# A minibinder against an AraC effector-binding domain-containing protein

A tyrosine on a target loop stands between a hydrophobic helical surface and a pair of glutamates. It marks the site on an AraC effector-binding domain-containing protein where a 67-residue minibinder rests its first helix. Every structure and binding outcome described here is a computational prediction, not a measurement.

Target sequence: MTFEFDFSEQEAQNIIAIRTRSAAQDLPQVLGKAFGTLLNYINEMGVQATGAPFVGYFNMDMQDLDIEVGFPVAEPLAEKGEIKPGTIPAGKQLSCLYKGPYSQIEPAYNAIMDYAAANNYAWTGACYEFYLNDPADTPESELLTKIVMLIK

Starting binder: SSVWILLLEIRLAFRFYGSDPEAMEEFFKAIEKDRNIDFESEEFQNDYGITYEDIIEMYEEFLKSLQ

Backbone model:
């Protein structure tokens, strides 16, 4: 499997998000609840997301992941309980596009990590998954996930 | 409730439990309880535009992808 990588400098991206903790096995339900809460809030505020739903990962402890569940937005929104305005920080990013089942994404992570090492890109420890197409309308083999590593 | 969120949740469950049929069954029961859904009902089909058979076909497609 051959991956294409994009290395770029990006402006800060405004987000509306929930920052929380989850074991990996709890992610489906935690993410589903968080996305539902956020989408209801976006609709209540009368705005639209400017990009795909995402999950940010800020550690590698599969029993206690530090995650940020969110949507990109054009402008900062008011906080409401656990819902917070924030950003994906400006800076260097290494990304690749993965096509396929969510369960088979590991080779894409291995490839982007190998590419970063080969090019001496220093990973910050933060990465994001963006879910680019609608799982209700898309066969497993055609799902698109963008992986973004934040680079020092 | 948005259909894409339910199906994202289900496809993410395949990622973490899909090879364990007992864990998947418990996940489906938990979803029905949390969302107050009966997957086999006409109400579910009317509200979400999919059937329980559609969900089972998604899971079978996933299981084939493991081979």
């Amino acid at each position: 499997m051959t991956f294409e990588f994009d290395f770029s400098e990006q402006e800060a991206q405004n987000i509306i998000a929930i920052r929380t903790r989850s074991a990996a096995q709890d992610l489906p339900q935690v993410l589903g609840k968080a996305f539902g809460t956020l989408l209801n809030y976006i609709n209540e505020m009368g705005v639209q997301a400017t990009g795909a739903p995402f999950v940010g990962y800020f550690n590698m402890d599969m029993q206690d992941l530090d995650i940020e569940v969110g949507f990109p937005v054009a402008e900062p929104l008011a906080e409401k309980g656990e819902i917070k305005p924030g950003t994906i920080p400006a800076g260097k990013q290494l990304s690749c596009l993965y096509k396929g089942p969510y369960s088979q994404i590991e080779p894409a992570y291995n490839a982007i990590m190998d590419y970063a090492a080969a090019n001496n890109y220093a990973w910050t420890g933060a990465c994001y998954e963006f879910y680019l197409n609608d799982p209700a309308d898309t066969p497993e083999s055609e799902l698109l996930t963008k992986i973004v590593m934040l680079i020092k | 409730s948005s259909v894409w969120i339910l199906l994202l949740e289900i496809r993410l469950a395949f990622r973490f439990y899909g090879s364990d049929p007992e864990a998947m069954e418990e996940f489906f029961k938990a979803i029905e309880k949390d969302r107050n859904i009966d997957f086999e009902s006409e109400e579910f089909q009317n509200d979400y535009g999919i059937t329980y058979e559609d969900i089972i076909e998604m899971y079978e497609e996933f299981l084939k992808s493991l081979q």

That tyrosine, Y102, meets binder residues L8, R11, L12 and R15. Each candidate is compared with the reference, the best design so far, and its swaps are kept only if it becomes the new reference.

## The first helix and its ends

The first candidate combines L12W with Y17H and ranks lower than the starting design. Binder L12 originally lies against target P28, L31 and Y102, while Y17, in the following loop, touches target P28 and hydrogen-bonds to the backbone of Q25. The candidate cannot be placed reliably. Tryptophan may be too large here, but either swap could be responsible.

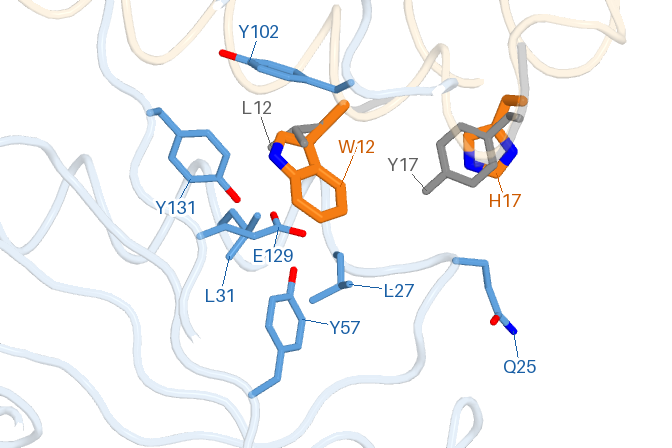
L12W and Y17H near target Q25, L31 and Y102, with old side chains gray, new ones orange and target residues blue. Here and below, any dashes link polar atoms that lie close in one sampled model; a bond that most other predictions lack is treated as absent in the text.

S2D, at the start of the first helix, is predicted to bind more tightly and becomes the reference. Serine and aspartate both only graze target L39. Elsewhere, binder E9 gains target G32, while binder L8 loses target P135 and binder Y17 loses its hydrogen bond. These contacts do not explain the gain, although aspartate often stabilizes a helix's amino terminus.

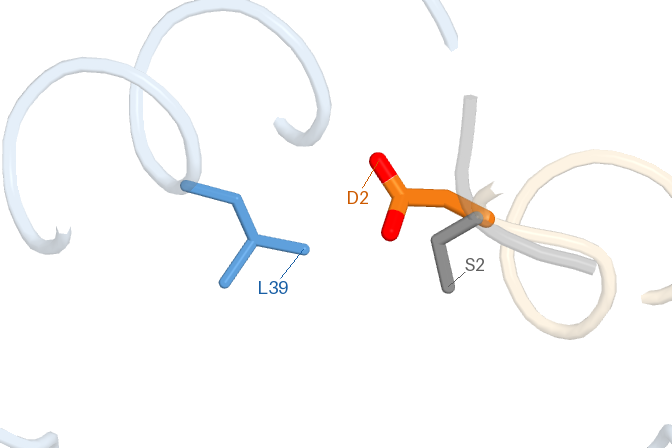
S2D beside target L39.

Together, L7Y and R15Y make a far poorer predicted binder. In the reference, L7 rests on target P135 and A136, and R15 touches target Y102 and S103 while forming a salt bridge with E129. No dependable complex emerges after the swaps. Losing the charge pair is a plausible cause, though the two swaps cannot be separated.

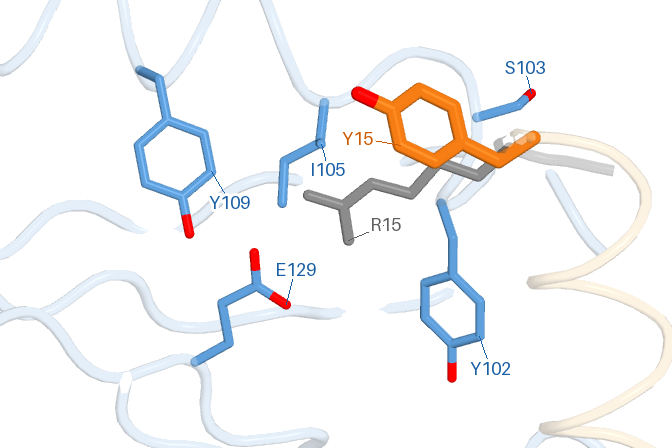
R15Y with target Y102, S103 and E129.

A13V, in the first helix, ranks far lower. The binder's alanine sits against target P28, and with valine the binding arrangement becomes uncertain. The spot probably has room for little more than a methyl group, and valine also suits helices less well.

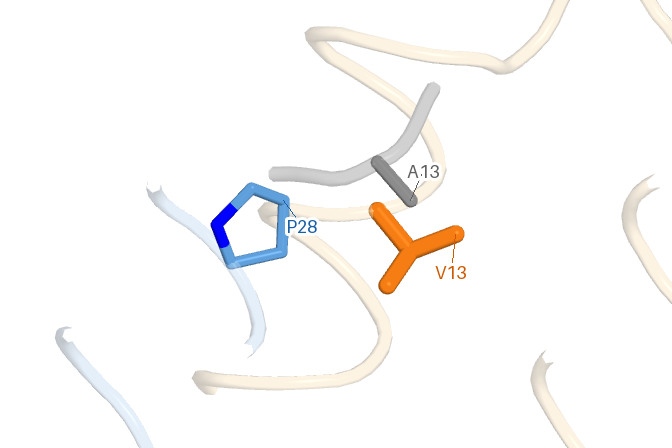
A13V beside target P28.

The candidate carrying L7E and Y17F is a better predicted binder, and both swaps pass into the reference. Binder E7 keeps leucine's contacts with target P135 and A136, and binder F17 keeps tyrosine's with target Q25 and P28. Binder R11 loses touch with target L143. The ring seems sufficient without its hydroxyl, but the contacts reveal neither why the pair helps nor which swap matters.

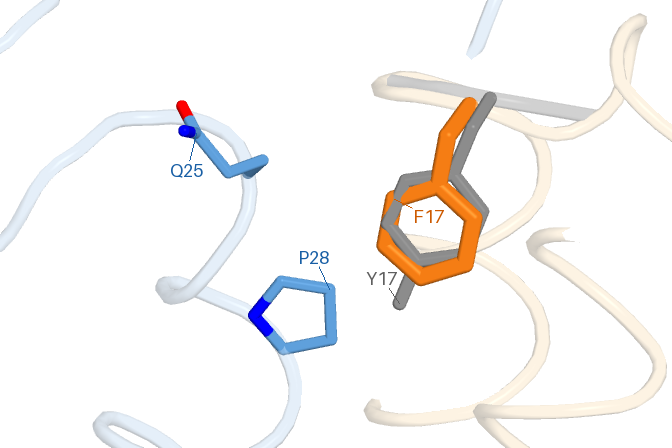
Y17F with target Q25 and P28.

## The central face of the helix

F16K is predicted to be very harmful. At the end of the first helix, binder F16 covers target A24, L27 and P28, whereas the lysine variant finds no convincing placement. A flexible, charged side chain is presumably a poor substitute for a ring on this nonpolar patch.

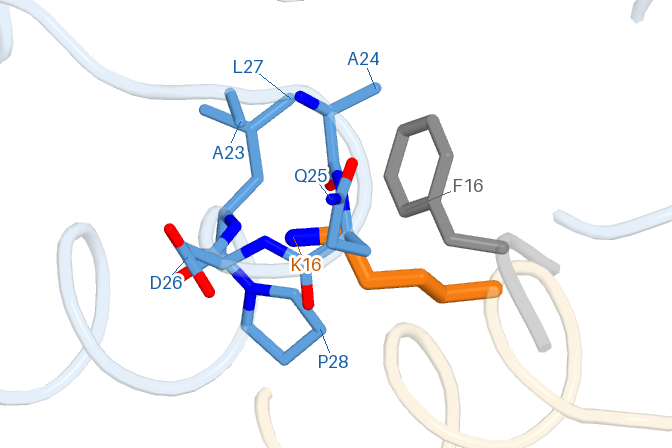
F16K, laid onto the earlier design's pose, with target A24, L27 and P28.

With I5Q and L12W, the binder is predicted to bind much more weakly. Reference I5 contacts target G32, F35 and L39, and reference L12 contacts target P28 and Y102. The new complex is too uncertain to interpret. Both candidates containing L12W have fallen behind, but polar glutamine on a hydrophobic surface could also account for this result.

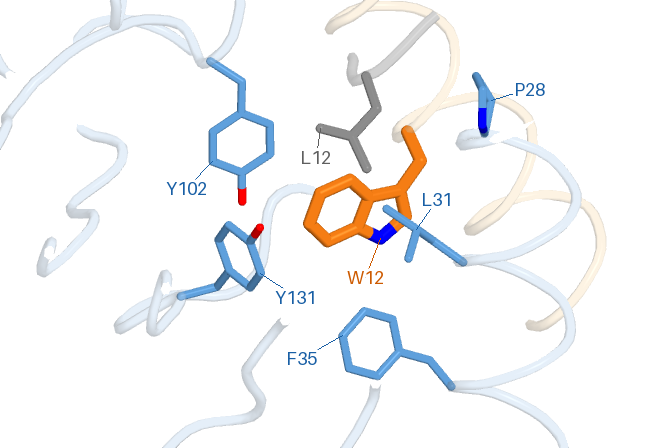
L12W among target P28, L31, F35 and Y102.

Pairing L8F with R11E ranks higher, and this candidate becomes the reference. Binder F8 retains leucine's contacts with target F35, Y102 and Y131 and adds L31, which binder L12 now also touches. Binder E11 still meets target Y102, but the salt bridge to target E140 gives way to two neighboring negative charges. Fuller packing among the aromatic rings may outweigh that repulsion, although neither swap is tested alone.

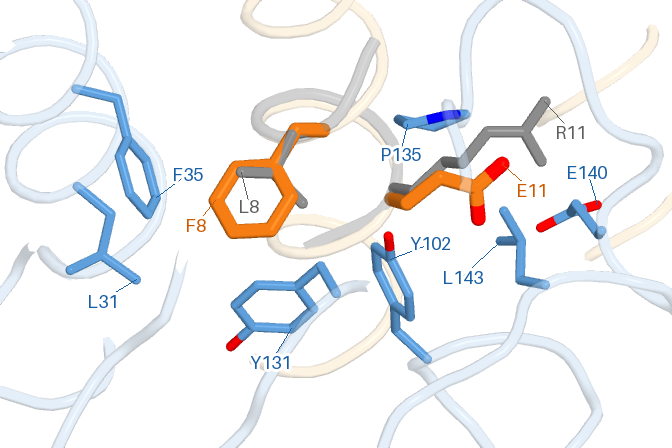
L8F and R11E with target L31, F35, Y102, Y131 and E140.

## The first and fourth helices

S1I with F62T ranks far lower. At the binder's tip, serine brushes target L39, while isoleucine makes no lasting contact. In the fourth helix, F62 leans on target S103, whereas threonine only skims S103 and E140. Losing the ring may be costly, and new contacts from binder V3 to target A136 and binder S65 to target Q104 do not rescue the pair.

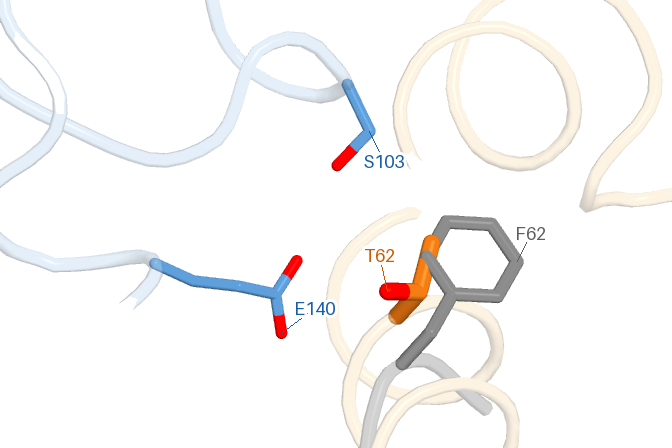
F62T near target S103 and E140.

A much poorer predicted binder results from E9S and L12F. Reference E9 lies along target P28 and G32, close to where L12 meets target P28, L31 and Y102. The candidate has no trustworthy bound structure. Crowding would fit every aromatic replacement at binder position 12, but each comes with another swap, and serine could weaken the helix here.

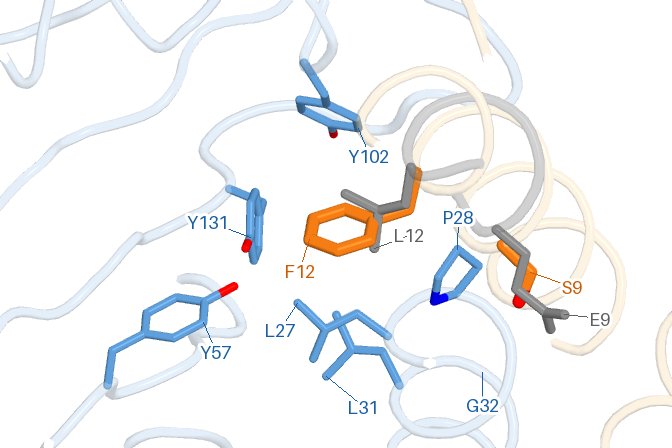
L12F and E9S with target P28, L31, G32 and Y102.

The combination of I5H and M58A is predicted to be strongly harmful. Histidine gives up isoleucine's contacts with target G32, F35 and L39, and binder W4 slips off target P53 and P135. Binder position 58, in the fourth helix, has no consistent target contact before or after. Lost hydrophobic packing is the likelier explanation, though M58A could disturb the binder's own fold.

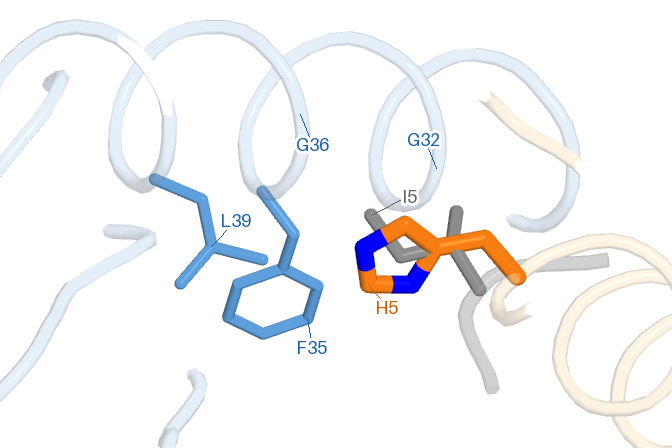
I5H with target G32, F35 and L39.

## The two flanks of the site

The candidate with W4F and F62Y is predicted to bind more weakly. Early in the first helix, binder W4 spans target F35, L39, P53 and P135, while phenylalanine instead meets target D134 and A136. Binder Y62 preserves the contact with target S103, so the visible change is the smaller ring's departure from the hydrophobic patch.

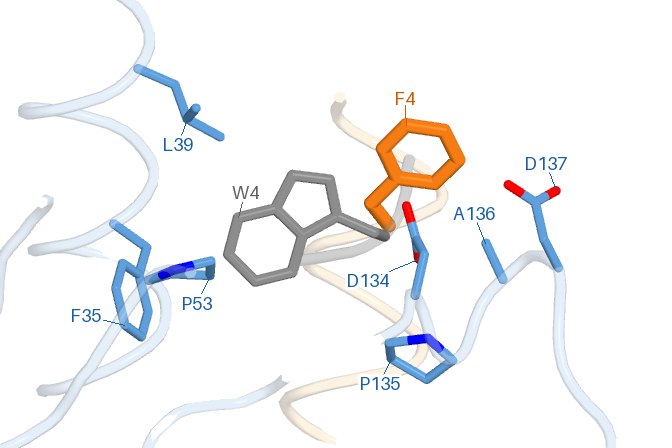
W4F with target F35, L39, P53, D134 and A136.

W4Y together with A13I ranks far lower. The swaps replace both the binder's broad tryptophan and its small alanine against target P28, and no reliable arrangement is found. Isoleucine may crowd that proline, as inferred for valine, while tyrosine may cover less of the patch around target L39.

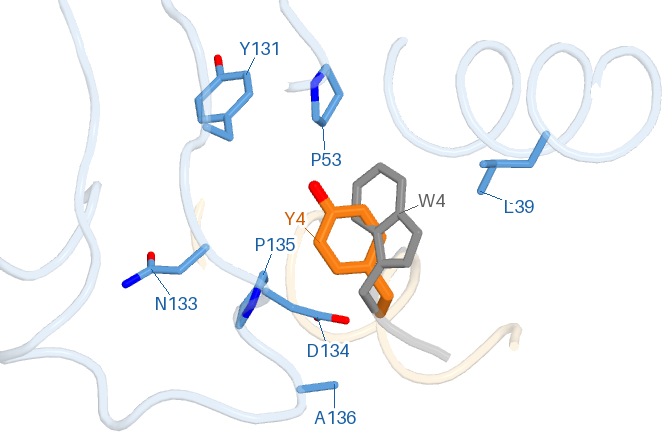
W4Y near target L39, P53 and P135.

R15T and S65Y yield a far poorer predicted binder. Binder T15 keeps target S103 but loses arginine's contact with Y102 and salt bridge to E129. In the fourth helix, Y65 reaches target P101, where serine only grazed Q104. Both replacements of binder R15 accompany large losses, suggesting that the salt bridge matters, though neither is isolated.

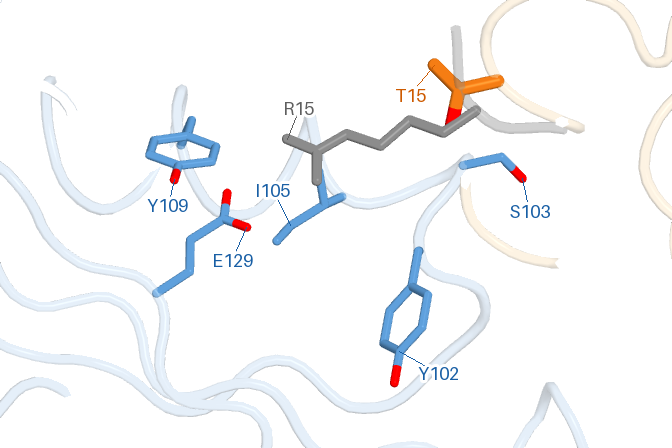
R15T with target Y102, S103 and E129.

On its own, W4F is predicted to bind much more weakly. Phenylalanine touches target D134 and P135 but leaves F35, L39 and P53, and binder I5 also loses target F35. This loss belongs to position 4, probably because the patch needs tryptophan's larger ring system. The milder decline with F62Y present hints at partial compensation, which the contacts do not explain.

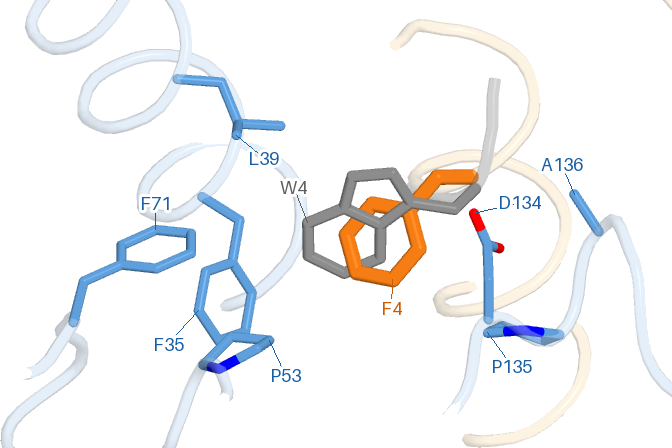
W4F among target F35, L39, P53, D134 and P135.

Swapping two first-helix glutamates, E9K and E11H, is predicted to be very harmful. In the reference, E9 meets target P28 and G32, and E11 meets target Y102 and E140. The candidate's placement is unresolved, so the cause is unclear. Any relief from removing the negative charge beside target E140 is not enough to carry the pair.

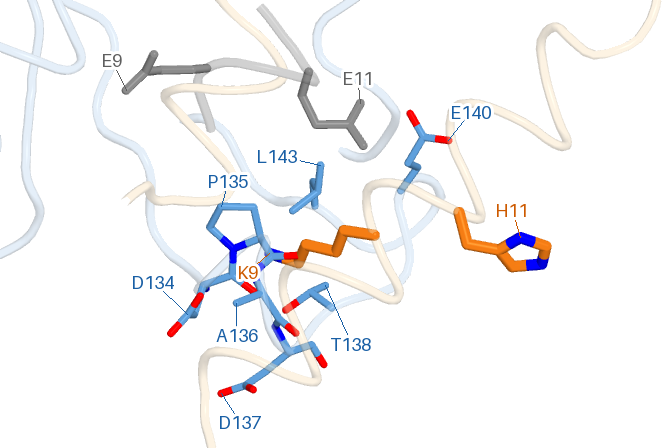
E11H and E9K, laid onto the earlier design's pose, with target P135, E140 and L143.

## The interface as a whole

The highest-ranked design carries S2D, L7E, L8F, R11E and Y17F. It is a far better predicted binder than the starting design, and its interface is modelled with confidence.

Final binder: SDVWILEFEIELAFRFFGSDPEAMEEFFKAIEKDRNIDFESEEFQNDYGITYEDIIEMYEEFLKSLQ

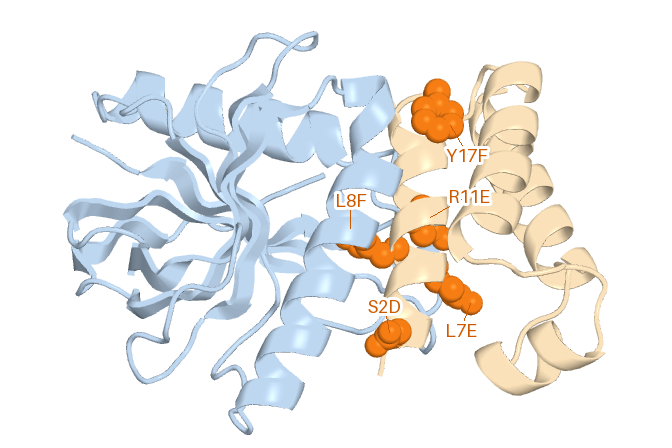
The final complex, with the target pale blue, the binder pale orange and side chains that differ from the start as orange spheres.

The predictions favor a binder whose first helix presents a closely fitted hydrophobic face. Tryptophan at position 4 and isoleucine at 5 cover target F35 and L39, phenylalanine at 8 and leucine at 12 meet target L31 and Y102, and alanine at 13 leaves room for target P28. Rings at 16 and 17 cover the target stretch from A24 to P28. Arginine at 15, paired with target E129, and an aromatic residue at 62, against target S103, also appear worth keeping. Acidic residues at binder positions 2, 7 and 11 are accommodated, although only D2 is shown to help on its own.

The clearest things to avoid in the binder are a smaller ring at 4, a branched side chain at 13 and lysine at 16. With less certainty, because the evidence comes from paired swaps, the predictions also disfavor polar residues at 5, aromatic residues at 12 and replacement of E9 or R15.